# Substitutions in a minibinder against the thioesterase BacT

The starting design is a 74-residue helical minibinder, and its target is the thioesterase BacT from Streptococcus mutans. All structures and binding outcomes here are computed, with no measurement behind them.

Target sequence: MNKTKKVVLFCIPHAGGNSSIFNKWSGYMPDNIIFKPIELSGRGKRLNEKLDASFEDMIDDVFNSIKKIMVNFDMDYYIFGHSMGAWIVLELLYYFKEYHLPYPKGVIFSGNIPPCFYHKSDPPLHLLPDKIFLEEVSKLGGIPGKIIKEKQFVEYFVPIIKNDFKLIENYYFQQKQEKFPVKSLICSGKDDKFRVKDLVQWENYFIDKCSISLFKGGHFYIDDNIASLCNQIKDFIYM

Starting design: GQLERLLSLIREILKDSLTDKQLKRTLDDAAEVFNAVDKDKSGTLDRKELVKVMFHFRTLLSPDDFFYIIDELQ

Here is the predicted structure of the unmutated complex.
């Protein structure tokens, strides 16, 4: 039983998301897993801060949030990222290398494929008028239809999610040859748009093969599979 | 005050669906978001400000509960 060894688990949300998507996970995390959901700038607990101006700024901000918690990097840590958050996880690995900091013990990519294989919308979704943008994004799920009809929610939410889409749609991943000595887990909904052959492309960034777990549901399978996903994450940490 | 009423409403709605640990985290987050929105520290948020607080919890509350809380606090 490994419950005496403390580790840190960071969790990074999707575009337009906030740290609250992970709130129920706290009920599944034993005391030895120090659970740290990330709040992105300009929303939720950080509402008074500006939205990030570029994807690089968003990655810098998450990196600094991790450094504030880890301080001396004397504990093992894991990073989970869903959708946009998965691309942040990949980019963070290059930051830990550049700053000569210890790598995470493992990483979990949820609901996305590597950026170089992703087919971006043409035209970019963030350039669409707000109503059409919301219609397109709502097809992914995660936003109750009643809420998007309320003017004050739209006025609050659209700038946030539209900015996040602008960041990832303007993001150009520079392909690198690095293979990280970090274990990895890939999680996805069975009904999401990503095929297993595309999900396994994450292995290109690691010395070892990735583990893959599929769950019932689509892009927001994370909302309907909390117990089983958290169990899979715990199994991955304790391997 | 309004914050205490917000926390009481969230607790009553969610107490049977969340564990004590999940509920504590949710209530702590609610207080933190409320205080971030309440820049002038008046202790009272208008509807526009309450929407920002409530949006943080959109994955935990049904839409009906969400709007009920906003209306009750106005």

Binder helix 2 runs along target N23 to G27 and reaches the target loop from G44 to N48. Helix 3 lies against the aromatic target residues F153, Y156 and F157, the following loop approaches target G16, and helix 4 meets target K146, I147 and E150.

Each round makes one substitution in the parent sequence, the best design so far. Residues belong to the binder unless marked as the target's.

## Round 1: F67->K

The F67->K variant keeps the predicted interaction strength of the parent sequence. In helix 4, F67 rests against target I147 and E150, whereas lysine finds no steady partner, even with that glutamate nearby. The ring appears to contribute little, and the substitution is not carried forward.

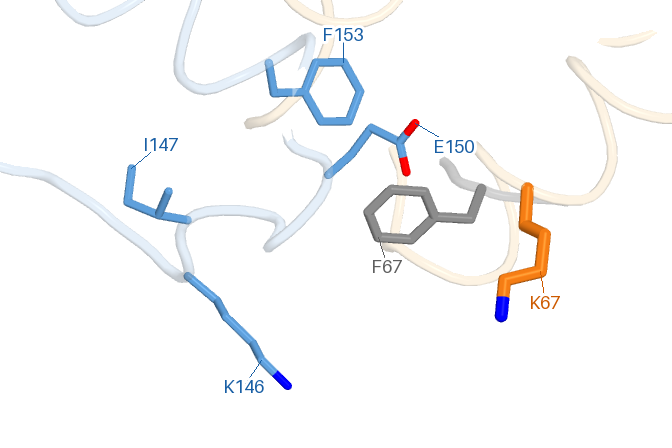
F67->K beside target K146, I147, E150 and F153, with the old side chain gray, the new one orange and target residues blue. Dashes in these pictures mark polar contacts in a single prediction; the text counts only contacts that most of the models share.

## Round 2: K48->R

K48->R neither helps nor hurts modelled binding. This helix 3 lysine only grazes target Q152, and arginine does the same. The exchange preserves a positive charge at the margin of the interface, and the parent sequence stays as it is.

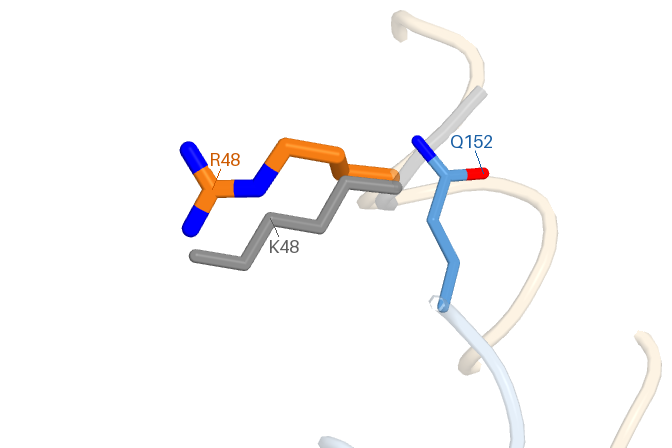
K48->R beside target Q152.

## Round 3: R25->N

For the R25->N variant, predicted affinity holds steady. R25 in helix 2 lies against target N23 and F35. The shorter asparagine trades those contacts for a hydrogen bond to target S26, while D29 loses its hydrogen bond to target N23. Gains and losses may roughly cancel, and R25 stays.

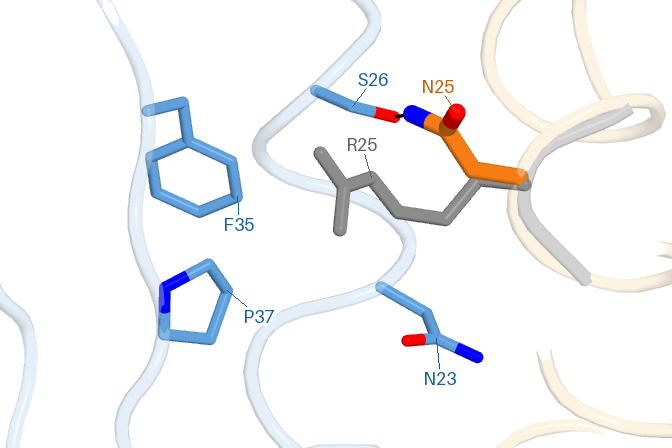
R25->N with target N23, S26, F35 and P37.

## Round 4: K52->Y

With K52->Y, the computed interaction loses strength against the parent sequence. Both side chains reach from helix 3 to target L47 and Y156, so the immediate partners do not explain the decline. Nearby, however, R47 loses its salt bridge to target E150 and V51 loses touch with target F153. The rigid ring may disturb how the helix sits, and the lysine is retained.

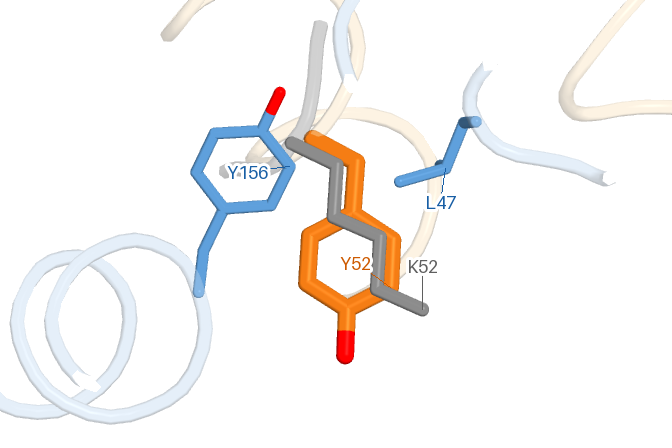
K52->Y with target L47 and Y156.

## Round 5: T59->G

Evaluating T59->G shows no real change in predicted binding. T59, in the loop after helix 3, brushes target S20 and I21, while glycine makes no lasting contact. Neighboring R58 gains a hydrogen bond to target N18, and F67 parts from target I147. The threonine side chain seems dispensable, but removing it brings no advantage, so it remains.

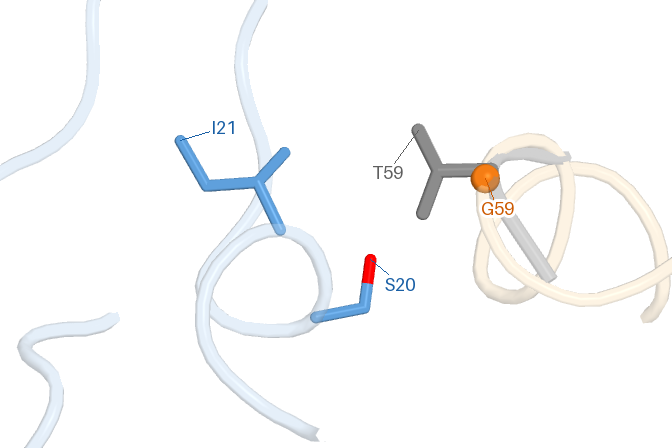
T59->G near target S20 and I21.

## Round 6: Q22->R

For the Q22->R variant, predicted affinity declines sharply. Q22 in helix 2 fits against target K24 and G27 and hydrogen bonds to the backbone of that lysine. The arginine variant cannot be placed reliably on the target, so its contacts are unknown. A longer, positively charged side chain beside target K24 could cause crowding or repulsion. The parent sequence keeps Q22.

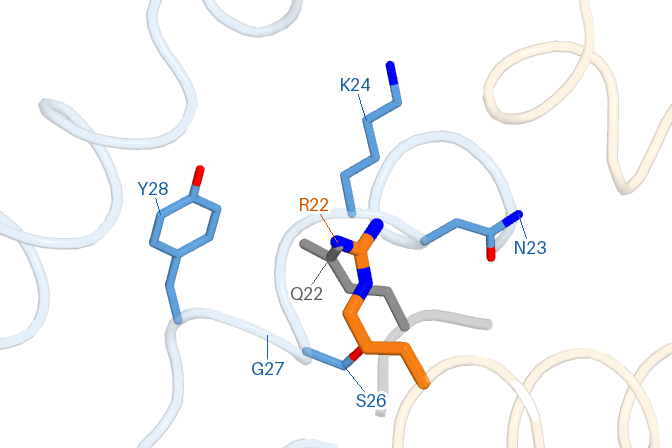
The Q22->R site with target N23, K24, S26, G27 and Y28.

## Round 7: L18->V

The modelled interaction of the L18->V variant is about as strong as that of the parent sequence. L18 touches target K24 from the loop before helix 2, and the shorter valine no longer holds that contact. This suggests that the contact matters little on its own. The substitution is set aside.

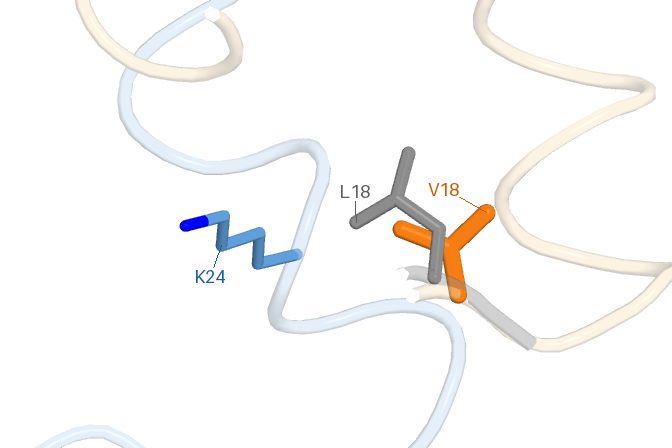
L18->V near target K24.

## Round 8: F66->M

F66->M helps predicted binding by a large margin. In helix 4, phenylalanine meets target I147, while methionine reaches both target I147 and F153. M54 also comes against target F153, A36 meets target K45, and R58 gains a hydrogen bond to target N18. In exchange, R47 loses its salt bridge to target E150 and F67 leaves target I147.

A flexible, unbranched side chain probably follows this hydrophobic surface more closely than a rigid ring can. The variant becomes the parent sequence.

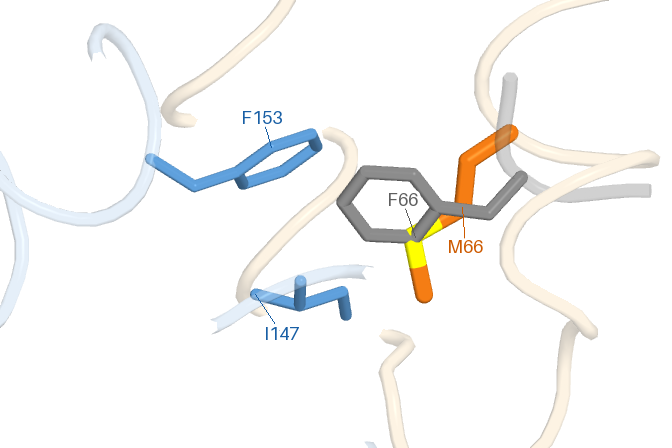
F66->M with target I147 and F153.

## Round 9: Q22->M

Expected affinity holds steady for the Q22->M variant. Methionine gives up the hydrogen bond to the backbone of target K24, but stays against target K24 and G27 and extends to target Y28. It is uncharged and close to glutamine in size, and its added nonpolar contact may make up for the missing bond. Q22 is kept.

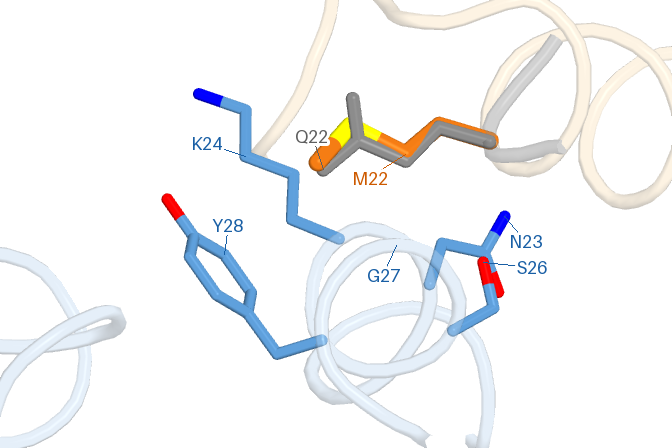
Q22->M with target N23, K24, S26, G27 and Y28.

## Round 10: Q22->W

The Q22->W variant makes a weaker predicted interaction than the parent sequence. Tryptophan still touches target K24, but lacks glutamine's backbone hydrogen bond and its contact with target G27. Elsewhere, L18 separates from target K24 and L60 from target N23.

Since methionine is tolerated without the hydrogen bond, the bulk of the indole ring is the likelier cause. The substitution is dropped.

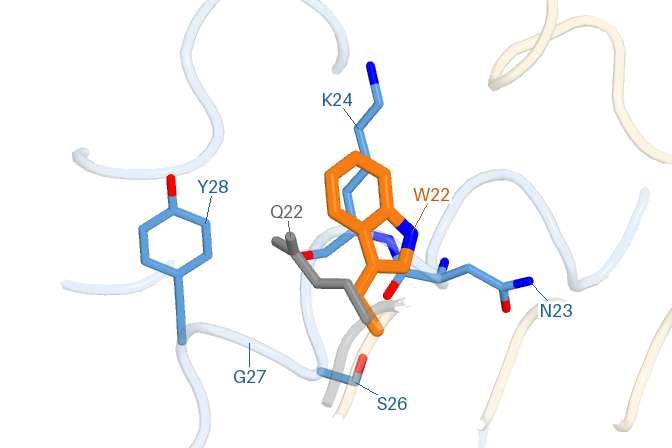
Q22->W with target N23, K24, S26, G27 and Y28.

## Round 11: F67->N

F67->N neither helps nor hurts computed binding. In the current parent sequence, F67 leans on target E150 and F153. Asparagine instead hydrogen bonds to target E150 and Q152, while M54 leaves target F153 and D64 loses its salt bridge to target K146. Together with the lysine result, this points to a permissive position. F67 stays.

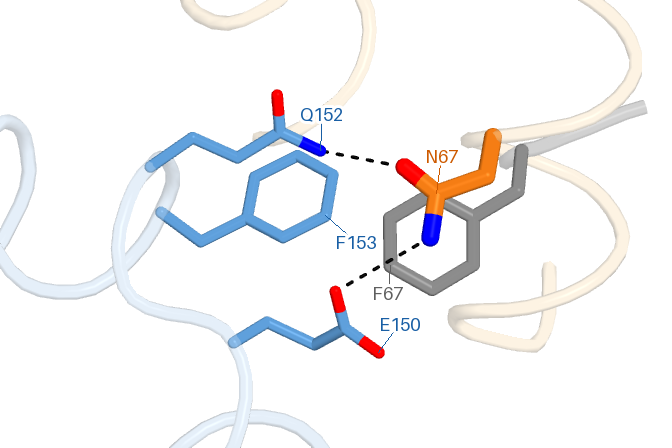
F67->N with target E150, Q152 and F153.

## Round 12: A36->V

For the A36->V variant, modelled affinity is essentially unchanged. Like alanine at this helix 2 position, valine touches target K45 and hydrogen bonds through its backbone to target N48. It also reaches target L47, but V37 loses its own contact there, so the larger side chain may simply take over from its neighbor. The parent sequence keeps A36.

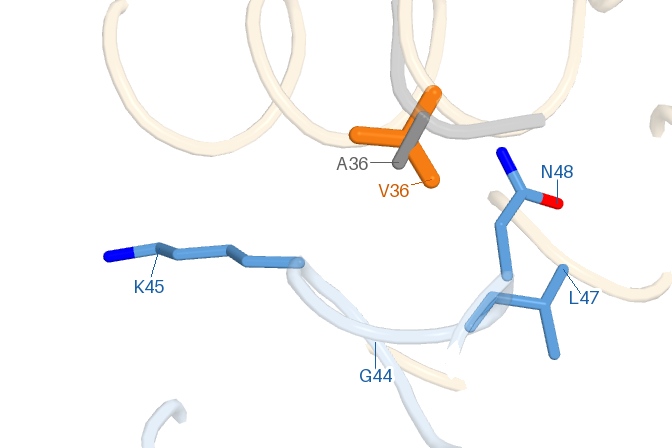
A36->V with target G44, K45, L47 and N48.

## Round 13: R58->T

The predicted interaction loses strength with R58->T. From the loop after helix 3, arginine hydrogen bonds to target N18 and the backbone of target G16. Threonine makes neither bond and touches target I147 instead. The hydrogen bonds from D29 to target N23 and from A36 to target N48 also disappear.

Arginine's reach and hydrogen bond donors probably tie the binder to this target loop in a way that threonine cannot. R58 is retained.

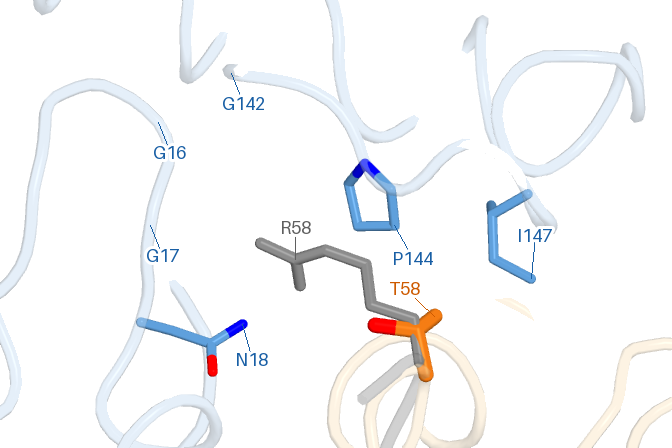
R58->T with target G16, G17, N18, G142, P144 and I147.

## Round 14: R25->F

R25->F helps predicted binding. In the parent sequence, arginine now contacts target N23, F35 and P37 and hydrogen bonds to the backbone of target F35. Phenylalanine gives up that bond, keeps the same neighbors and adds target S26. H56 also gains a hydrogen bond to target N18 and a contact with target G44.

An aromatic ring plausibly suits the nonpolar surfaces of target F35 and P37, which would also fit the lack of gain from asparagine. The variant, carrying both F25 and M66, becomes the parent sequence.

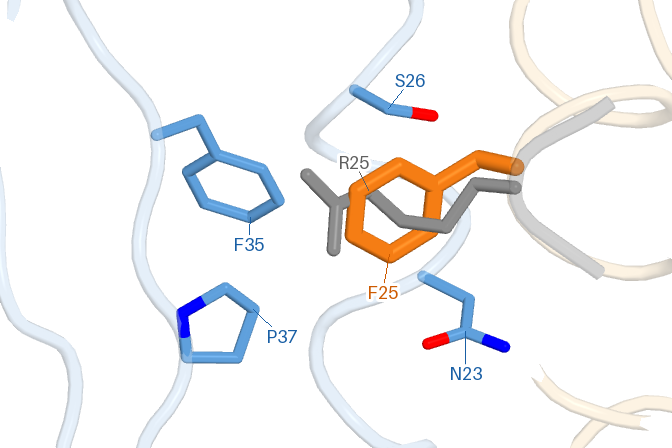
R25->F with target N23, S26, F35 and P37.

## Round 15: A36->V

With A36->V on the new parent sequence, predicted affinity holds steady. Valine again preserves alanine's contacts and gains target L47 as V37 loses it. Seeing the same exchange in both backgrounds supports the idea that the contact is merely transferred. The substitution is not carried forward.

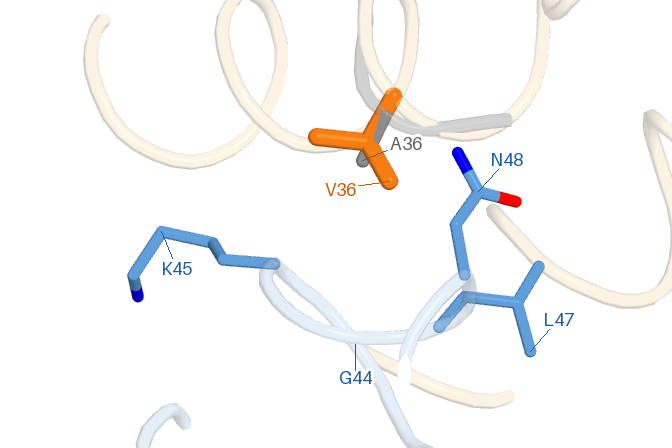
A36->V with target G44, K45, L47 and N48.

## The best design and what the predictions favor

The best design combines F66->M and R25->F. It ranks far above the start in predicted binding, and its interface is modelled with confidence.

Final sequence: GQLERLLSLIREILKDSLTDKQLKFTLDDAAEVFNAVDKDKSGTLDRKELVKVMFHFRTLLSPDDMFYIIDELQ

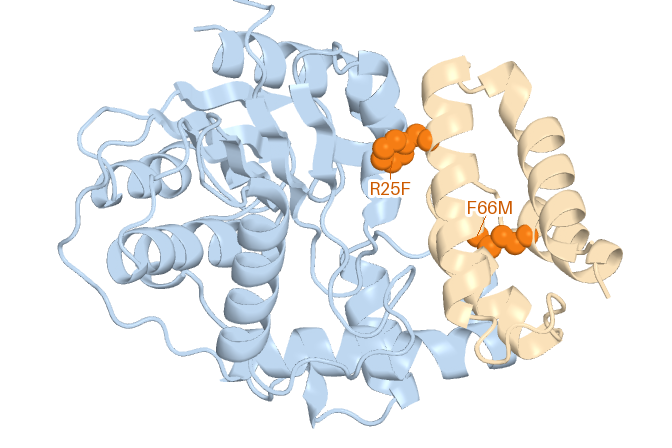
The final complex, with the target pale blue, the binder pale orange and the substituted side chains F25 and M66 as orange spheres.

The predictions favor hydrophobic side chains matched to the local shape: a flexible methionine at position 66 against target I147 and F153, and an aromatic ring at position 25 against target F35 and P37. They also favor arginine at 58, bonding to target G16 and N18, and a slim, uncharged residue such as glutamine or methionine at 22. F55 on the target's aromatic patch, H56 beside target N18 and S20, and the salt bridge from D29 to target K45 also form part of the interface, though no substitution tests them.

Positions 18, 36, 48, 59 and 67 tolerate the alternatives tried without benefiting from them. The substitutions to avoid, according to the predictions, are tyrosine at 52, threonine at 58, and tryptophan or especially arginine at 22.